# Designing a minibinder against an HPt domain, one edit at a time

The target is an HPt domain-containing protein from *Magnetofaba australis*; the sequence shown may be one domain of it.

Target sequence: MQFFDFEDFAMSDIERANIEARIDEEVARDLLGAVGRRVFEDLLGRFEQSVDEGVAEIEQMAHEARWRDCAARLHRMAGGAEQFGMVAMAARARELDHQTHDGSAWSILAPELAALKHGADDDLKTLRALASLLAPQ

Starting minibinder, 68 residues: SEFVRLLRELREETDPEGAREIFEELRDLAAALEDDFGELLIPVLAEEFAEIIERLARRRRRRRRRRR

Predicted starting complex, target first:
Amino acid sequence: MQFFDFEDFAMSDIERANIEARIDEEVARDLLGAVGRRVFEDLLGRFEQSVDEGVAEIEQMAHEARWRDCAARLHRMAGGAEQFGMVAMAARARELDHQTHDGSAWSILAPELAALKHGADDDLKTLRALASLLAPQ
Amino acid sequence: SEFVRLLRELREETDPEGAREIFEELRDLAAALEDDFGELLIPVLAEEFAEIIERLARRRRRRRRRRR
Repeated sequence: MQFFDFEDFAMSDIERANIEARIDEEVARDLLGAVGRRVFEDLLGRFEQSVDEGVAEIEQMAHEARWRDCAARLHRMAGGAEQFGMVAMAARARELDHQTHDGSAWSILAPELAALKHGADDDLKTLRALASLLAPQ
Repeated sequence: SEFVRLLRELREETDPEGAREIFEELRDLAAALEDDFGELLIPVLAEEFAEIIERLARRRRRRRRRRR
């Protein structure tokens, strides 16, 4: 028996449940199968950069009170996340998109953006791990 | 999804004209999405696509037909 630590089993079950709540694995598998692992990982890296840049852009536009521009950027980010199967990120970005249309204080938006970026970073690591498991080189 | 289908077709295509047609369809579809994925797709595929096109075009034309 290679793994007999009950803590490892419990962490694996909790980790699996979290992944299922955040990522539509079938969507990710379909994209991975269509483009192959190398292209899939390149797309993930570019999306990671797009999220980093998008959060920074939203922060700047929020300081300028350009709330409709913030909402538009969040809308595009949500669409992008959905194509990777990042359903929790997409739903969260859409919620922020709607809230920003109604006018939001920066004090409310800032922690939500930070949480969005943190969740996105975690999900991208999950998708890279999934690609390694399903399409080993 | 239509993206996944076209991406799969592009990966399997070996005719340079067919690959260009699929790439053009993907580019048009990407523009219609107006989202981050659509904007990311074309640069990523450009390298893969350009390598395929260059390889197939060289084999088909330059190596076999010496003109001037």

The structures and the effects of each edit described here were all computed, inferred from how a model scored the predicted interface, and none was measured in a laboratory.

## Step 1: F37H and E48D

The starting design was the first template. Both edits fell on the binder's helix 3. Phe37 lay against the target's Leu31, Gln83 and Phe84, while Glu48 formed a salt bridge with the target's Arg38 and rested on its Val39.

Once F37H and E48D were in the sequence, affinity was predicted to be much lower, so the template stayed as it was. Neither new residue could be placed reliably at the interface. Histidine is more polar than phenylalanine and probably suits a greasy contact less well, but the two edits came together and the blame can't be divided here.

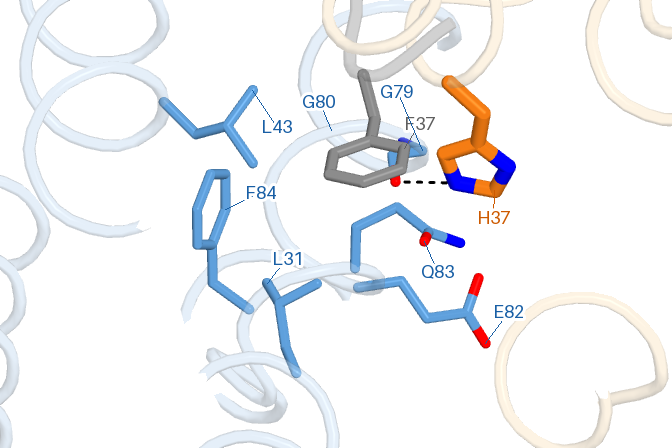
The F37H edit beside the target's Leu31, Leu43, Gly79, Gly80, Glu82, Gln83 and Phe84, with the old side chain gray, the new one orange and the target's residues blue. In every panel, a dashed line is a polar contact in that particular model; the text goes by what most predictions agree on, which may be fewer bonds.

## Step 2: F37L

This edit returned to Phe37 on its own. In the template, its ring still sat against the target's Leu31, Gln83 and Phe84.

Engineered into the template, the F37L mutation was predicted to loosen binding to the target, and it was not kept. The model lost its grip on where Leu37 should sit. Leucine is just as greasy as phenylalanine but has no aromatic ring, so the ring itself seems to matter.

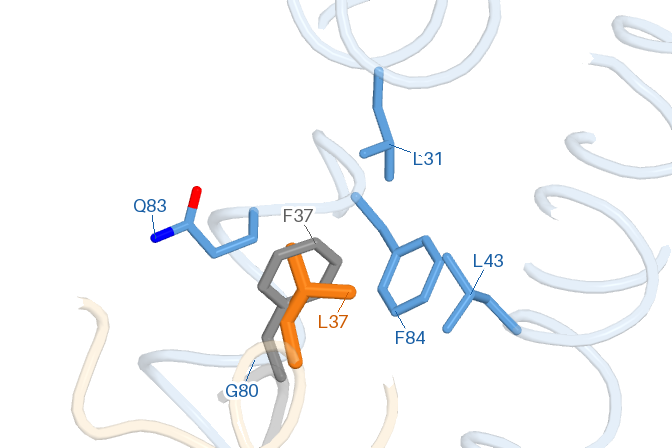
The F37L edit beside the target's Leu31, Leu43, Gly80, Gln83 and Phe84.

## Step 3: D35N

Asp35 sat in the loop just before helix 3, touching the target's Arg76 and Gly79.

Honestly, the D35N mutant looked like an improvement in the predictions, and Asn35 was carried forward in a new template. Asparagine kept the same two neighbors. Nearby, the binder's Phe37 gained contact with the target's Gly80, while its Asp36 lost a salt bridge with Arg76. That is a mixed exchange, and the contacts alone don't explain the gain.

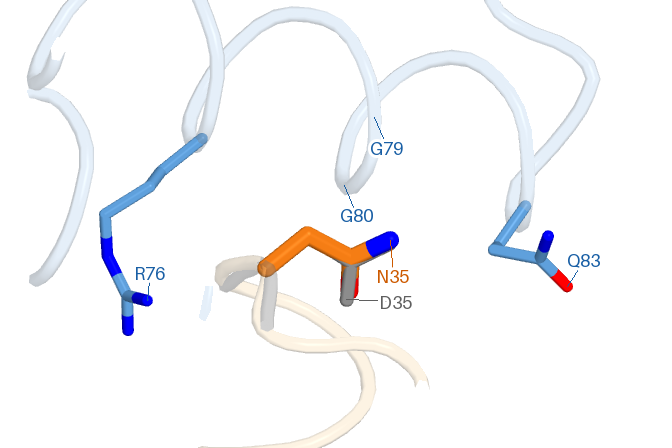
The D35N edit beside the target's Arg76, Gly79, Gly80 and Gln83.

## Step 4: E34R, N35S and F37P

These edits covered the loop and the start of helix 3. Glu34 made a hydrogen bond to the target's Arg76 through its backbone. Asn35 touched Arg76 and Gly79, and Phe37 lay against the target's Leu31, Gly80, Gln83 and Phe84.

Once E34R, N35S and F37P were in the sequence, affinity was predicted to be much lower, and the template was left alone. None of the three new residues settled into a dependable position. Proline's small, non-aromatic ring probably makes a poor stand-in for phenylalanine, though the other two edits may have contributed.

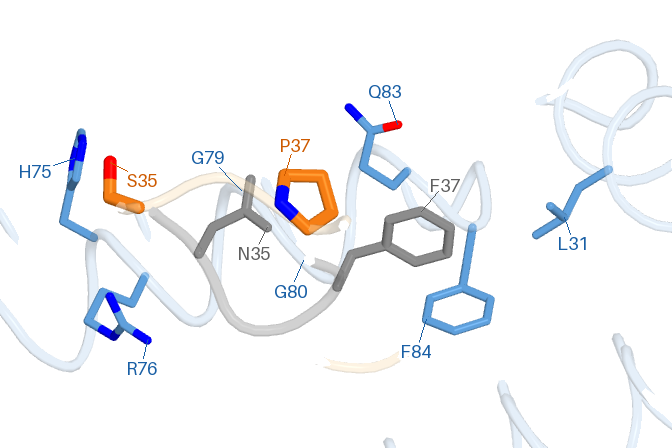
The F37P and N35S edits, laid onto the earlier design's pose, beside the target's Leu31, His75, Arg76, Gly79, Gly80, Gln83 and Phe84.

## Step 5: V4I, L40V and P43E

Val4, on helix 1, touched the target's Asp30. On helix 3, Leu40 leaned on the target's Arg46 and Phe47, and Pro43 made only slight contact with Arg46.

Engineered into the template, V4I, L40V and P43E together were predicted to tighten binding to the target, and all three were carried forward. Ile4 reached the target's Leu31 and Ala34 as well as Asp30. Val40 kept Arg46 but gave up Phe47, and Glu43 formed a salt bridge with Arg46. The larger side chain at position 4 may have helped by covering more of the target, but this step can't separate the three.

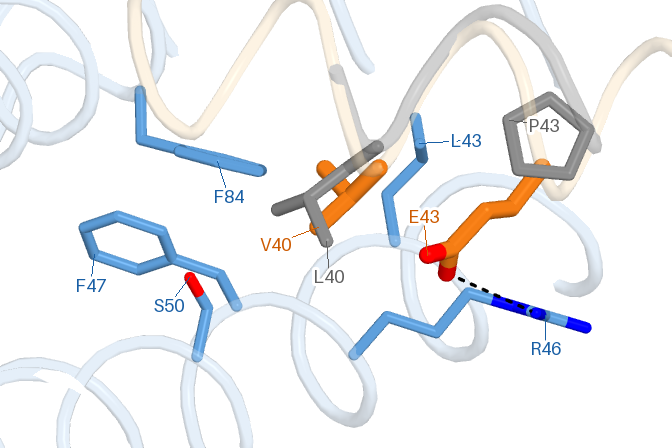
The L40V and P43E edits beside the target's Leu43, Arg46, Phe47, Ser50 and Phe84.

## Step 6: R11D, E21R and F37P

Arg11, on helix 1, used its side chain to hydrogen-bond to the target's backbone at Gly33 and Ala34, and it also touched Val35. Glu21, on helix 2, had no lasting contact with the target. Phe37 still lay against Leu31, Gly80, Gln83 and Phe84.

Honestly, the mutant with R11D, E21R and F37P looked like a large step backward by prediction, and the template did not change. All three positions became uncertain in the model. Aspartate is shorter than arginine and carries the opposite charge, so it would be unlikely to replace Arg11's contacts; F37P may have done as much harm.

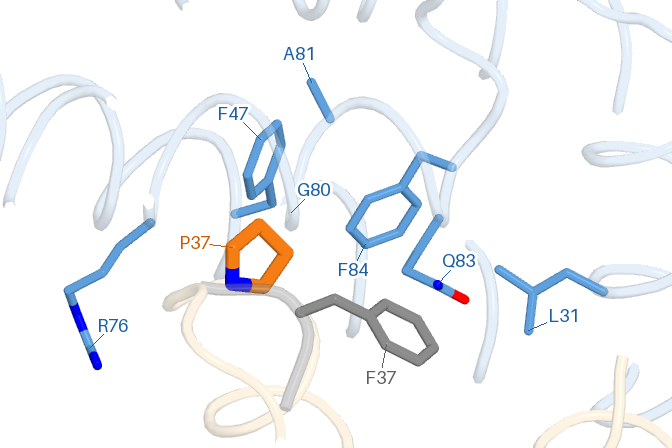
The F37P edit, laid onto the earlier design's pose, beside the target's Leu31, Phe47, Arg76, Gly80, Ala81, Gln83 and Phe84.

## Step 7: E48D

Glu48 on helix 3 was edited alone this time. It held a salt bridge with the target's Arg38, but it also sat close to the target's Asp42, which carries the same negative charge.

Once E48D was in the sequence, affinity was predicted to be about unchanged, and the template kept Glu48. Asp48 preserved the salt bridge with Arg38. Both residues are acids, so either can probably answer that arginine.

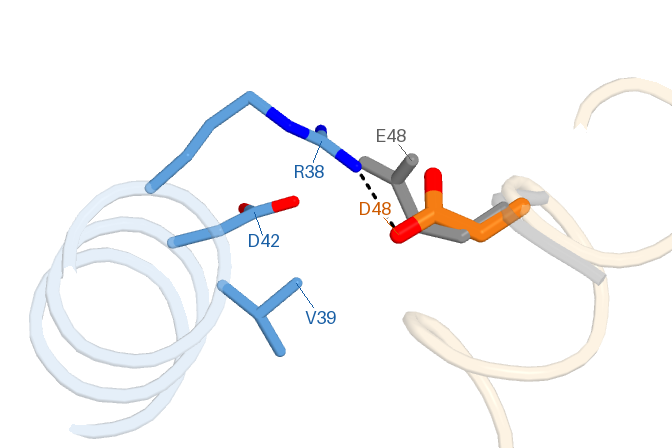
The E48D edit beside the target's Arg38, Val39 and Asp42.

## Step 8: I4F and D36Q

Ile4 rested on the target's Asp30, Leu31 and Ala34. Asp36, at the start of helix 3, had a salt bridge with the target's Arg73, a hydrogen bond to Ser50, a backbone-to-backbone hydrogen bond with Arg76, and contact with Phe47.

Engineered into the template, I4F and D36Q together were predicted to loosen binding to the target a great deal, and neither was kept. Yet most contacts survived: Phe4 touched the same three residues, and Gln36 hydrogen-bonded to both Ser50 and Arg73. What disappeared was the salt bridge, since glutamine has no charge. That may be part of the answer, but Phe4 arrived in the same step.

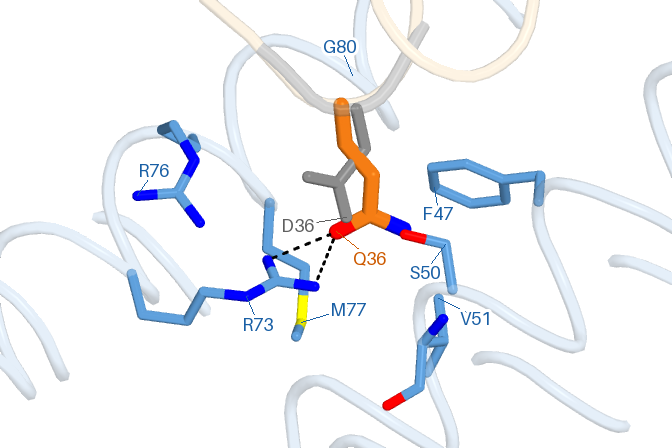
The D36Q edit beside the target's Phe47, Ser50, Val51, Arg73, Arg76, Met77 and Gly80.

## Step 9: I4V, F37P and V40R

Ile4 and Phe37 had the same neighbors as before: Asp30, Leu31 and Ala34 for the first, and Leu31, Gly80, Gln83 and Phe84 for the second. Val40, on helix 3, lay against the target's Arg46.

Honestly, the mutant with I4V, F37P and V40R looked like a large step backward by prediction, so the template carried on unchanged. The model gave no trustworthy placement for any of the three. Arg40 would have put a positive charge near the target's own Arg46, a likely source of repulsion, but the step doesn't isolate it.

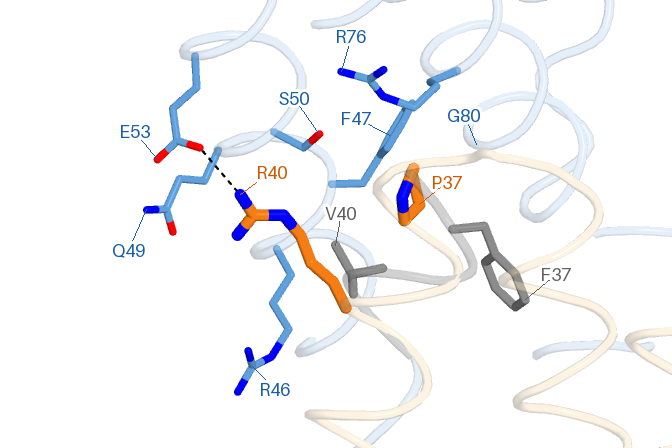
The F37P and V40R edits beside the target's Arg46, Phe47, Gln49, Ser50, Glu53, Arg76 and Gly80.

## Step 10: E34W, F37Y and E43D

Glu34, in the loop, now made only light contact with the target's Arg76. Phe37 sat among Leu31, Gly80, Gln83 and Phe84, and Glu43 held its salt bridge with Arg46.

Once E34W, F37Y and E43D were in the sequence, affinity was predicted to be much lower, and the template stood. The new side chains had no well-defined positions. Tyrosine keeps the aromatic ring but adds a polar hydroxyl group, which may not suit the greasy surroundings of position 37. The bulky Trp34 is another possible cause.

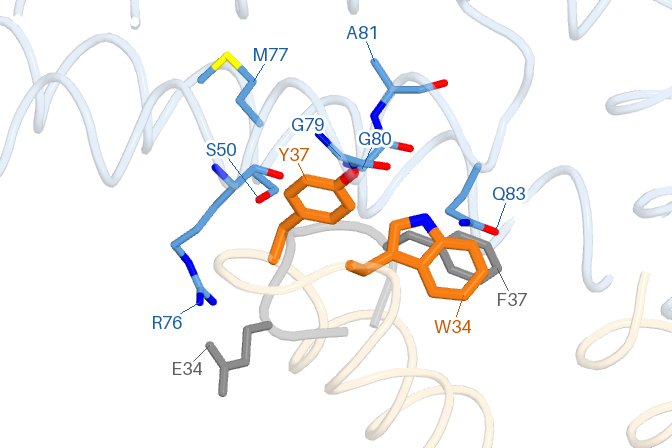
The F37Y and E34W edits, laid onto the earlier design's pose, beside the target's Ser50, Arg76, Met77, Gly79, Gly80, Ala81 and Gln83.

## Step 11: E34D, N35H and V44L

Glu34 still brushed the target's Arg76. Asn35 touched Arg76, Gly79 and Gly80, and Val44, on helix 3, lay against the target's Leu43 and Arg46.

Engineered into the template, E34D, N35H and V44L together were predicted to loosen binding to the target severely, and none was adopted. All three residues lost a clear position. Histidine is bulkier than asparagine and may crowd the loop, though nothing here separates it from its companions.

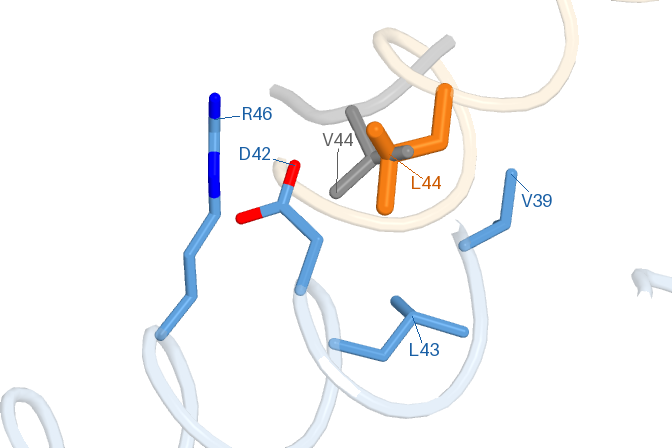
The V44L edit beside the target's Val39, Asp42, Leu43 and Arg46.

## Step 12: E21R and E48D

Glu21, on helix 2, had no lasting contact with the target. Glu48 again paired with the target's Arg38, near the like-charged Asp42.

Honestly, the mutant with E21R and E48D looked like a wash in the predictions, and the template was not replaced. Arg21 touched nothing on the target either, and Asp48 kept the salt bridge. A residue that stays clear of the target can probably change charge at little cost.

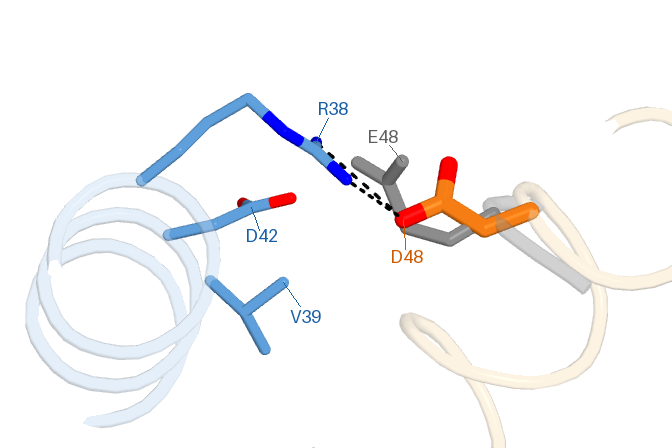
The E48D edit beside the target's Arg38, Val39 and Asp42.

## Step 13: N35G

Here Asn35 was changed alone. Its side chain lay against the target's Arg76, Gly79 and Gly80.

Once N35G was in the sequence, affinity was predicted to be much lower, and Asn35 remained in the template. The model could not settle the new residue's position. Glycine has no side chain to offer those neighbors and is more flexible, so the loop probably needs what asparagine provides.

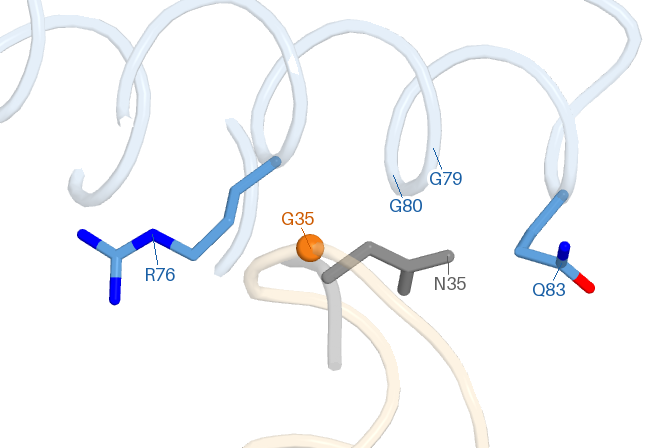
The N35G edit beside the target's Arg76, Gly79, Gly80 and Gln83.

## Step 14: E43P

Glu43, on helix 3, was paired through a salt bridge with the target's Arg46. This edit put back the proline of the starting design.

Engineered into the template, the E43P mutation was predicted to roughly preserve binding to the target, and Glu43 was retained. Pro43 only grazed Arg46, and the binder's Asn35 lost its contact with Gly80. The salt bridge therefore seems to add little, so Glu43 was probably not the main source of the gain in step 5.

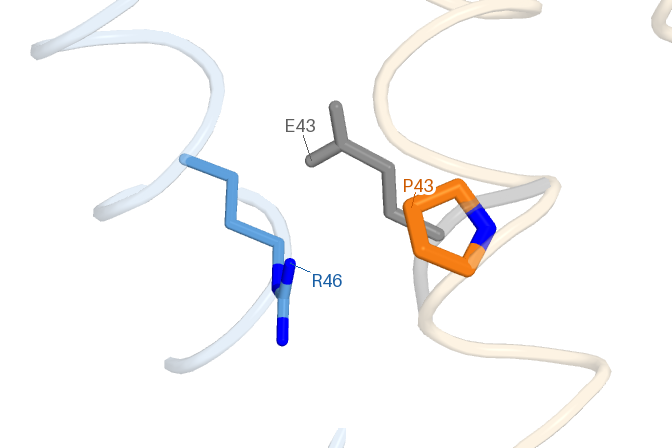
The E43P edit beside the target's Arg46.

## Step 15: R11A, E34L and D36E

Arg11's side chain hydrogen-bonded to the target's backbone at Gly33 and Ala34 and touched Val35. Glu34 lightly met Arg76. Asp36 held its salt bridge with Arg73 and its hydrogen bonds with Ser50 and Arg76.

Honestly, the mutant with R11A, E34L and D36E looked like a large step backward by prediction, and the template was unaltered. No new residue found a firm place. Alanine is too short and nonpolar to replace Arg11's hydrogen bonds, which may explain part of the loss. Glu36 kept the charge but is longer, and its share is unknown.

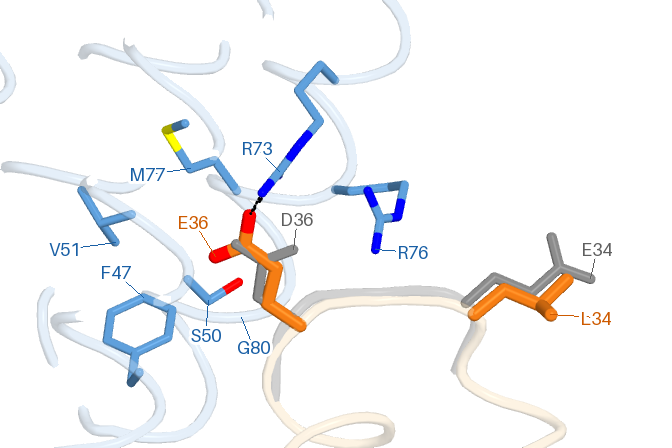
The D36E and E34L edits beside the target's Phe47, Ser50, Val51, Arg73, Arg76, Met77 and Gly80.

## Step 16: F3I and L33M

Phe3, on helix 1, had no lasting contact with the target. Leu33, at the end of helix 2, just met the target's Gln83.

Once F3I and L33M were in the sequence, affinity was predicted to be higher, and both edits joined the template. Ile3 still made no lasting contact, whereas Met33 lay more fully against Gln83. Methionine's longer, flexible side chain may explain that, but the credit belongs to the pair.

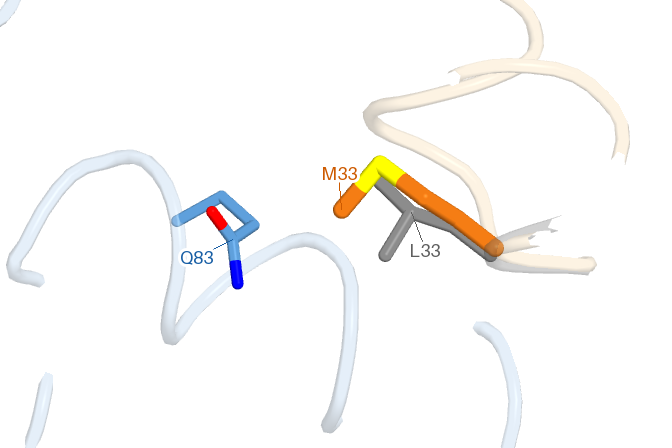
The L33M edit beside the target's Gln83.

## Step 17: L41M

Leu41, on helix 3, lay against the target's Leu43.

Engineered into the template, the L41M mutation was predicted to leave binding to the target about the same, and Leu41 stayed. Met41 kept the contact with Leu43. Both side chains are greasy and similar in size, which probably makes them interchangeable here.

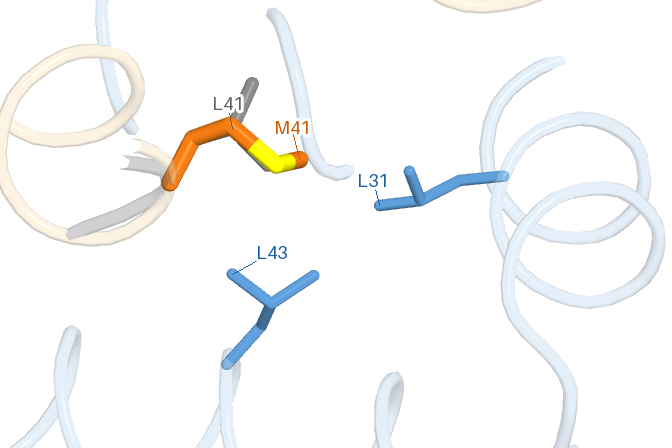
The L41M edit beside the target's Leu31 and Leu43.

## Step 18: I4V, D36Q and F37Q

Ile4 touched the target's Leu31 and Ala34. Asp36 had its salt bridge with Arg73 and hydrogen bonds with Ser50 and Arg76, and Phe37 nestled among Leu31, Gly80, Gln83 and Phe84.

Honestly, the mutant with I4V, D36Q and F37Q looked like a large step backward by prediction, and the template held. All three positions lost definition. Glutamine would bring neither a charge to position 36 nor a greasy ring to position 37, and either lack could plausibly hurt.

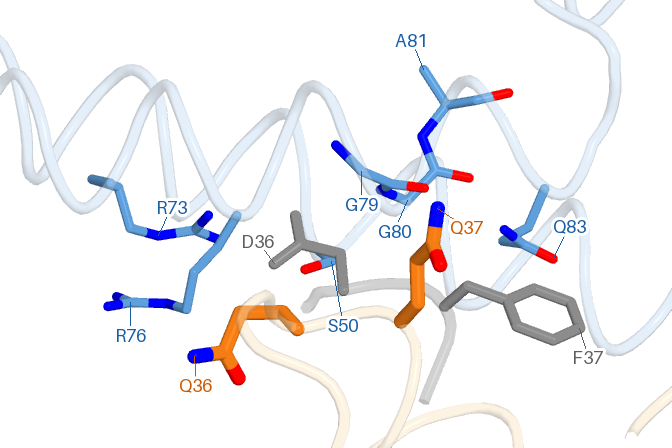
The D36Q and F37Q edits, laid onto the earlier design's pose, beside the target's Ser50, Arg73, Arg76, Gly79, Gly80, Ala81 and Gln83.

## The final design

The best design was the template from step 16, carrying F3I, V4I, L33M, D35N, L40V and P43E. It was predicted to bind far better than the starting design.

Final minibinder: SEIIRLLRELREETDPEGAREIFEELRDLAAAMENDFGEVLIEVLAEEFAEIIERLARRRRRRRRRRR

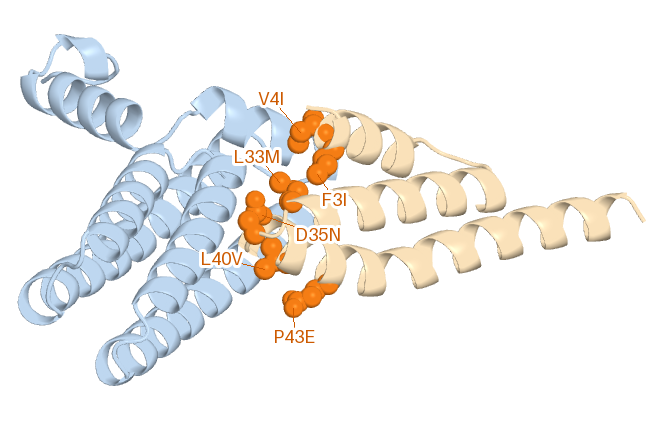
The whole final complex, with the target pale blue, the binder pale orange and the side chains that differ from the start shown as orange spheres.

## What this target wants from a binder

The predictions favor a phenylalanine at binder position 37, set among the target's Leu31, Gly80, Gln83 and Phe84. Leucine alone lowered predicted binding, and histidine, proline, tyrosine and glutamine appeared only in combinations that fared much worse.

Next door, they favor asparagine at position 35, against the target's Arg76 and Gly79. It improved on aspartate, and glycine alone was far worse. Aspartate at 36 looks valuable for facing Arg73 and Ser50, although its replacements were never tested alone. The same doubt applies to Arg11, which reaches the target's backbone near Gly33.

Greasy side chains suit the edges: isoleucine at 4, methionine at 33, valine at 40, and leucine or methionine at 41. The first three arrived in helpful combinations, so their separate worth is uncertain. An acid at 48 answers Arg38, and glutamate or aspartate will do. At 43, a salt bridge with Arg46 seems optional.

What the predictions advise against most clearly is giving up the ring at 37 or the side chain at 35. Removing the charge at 36, or placing a positive one at 40 beside Arg46, also looks risky, though less certainly so.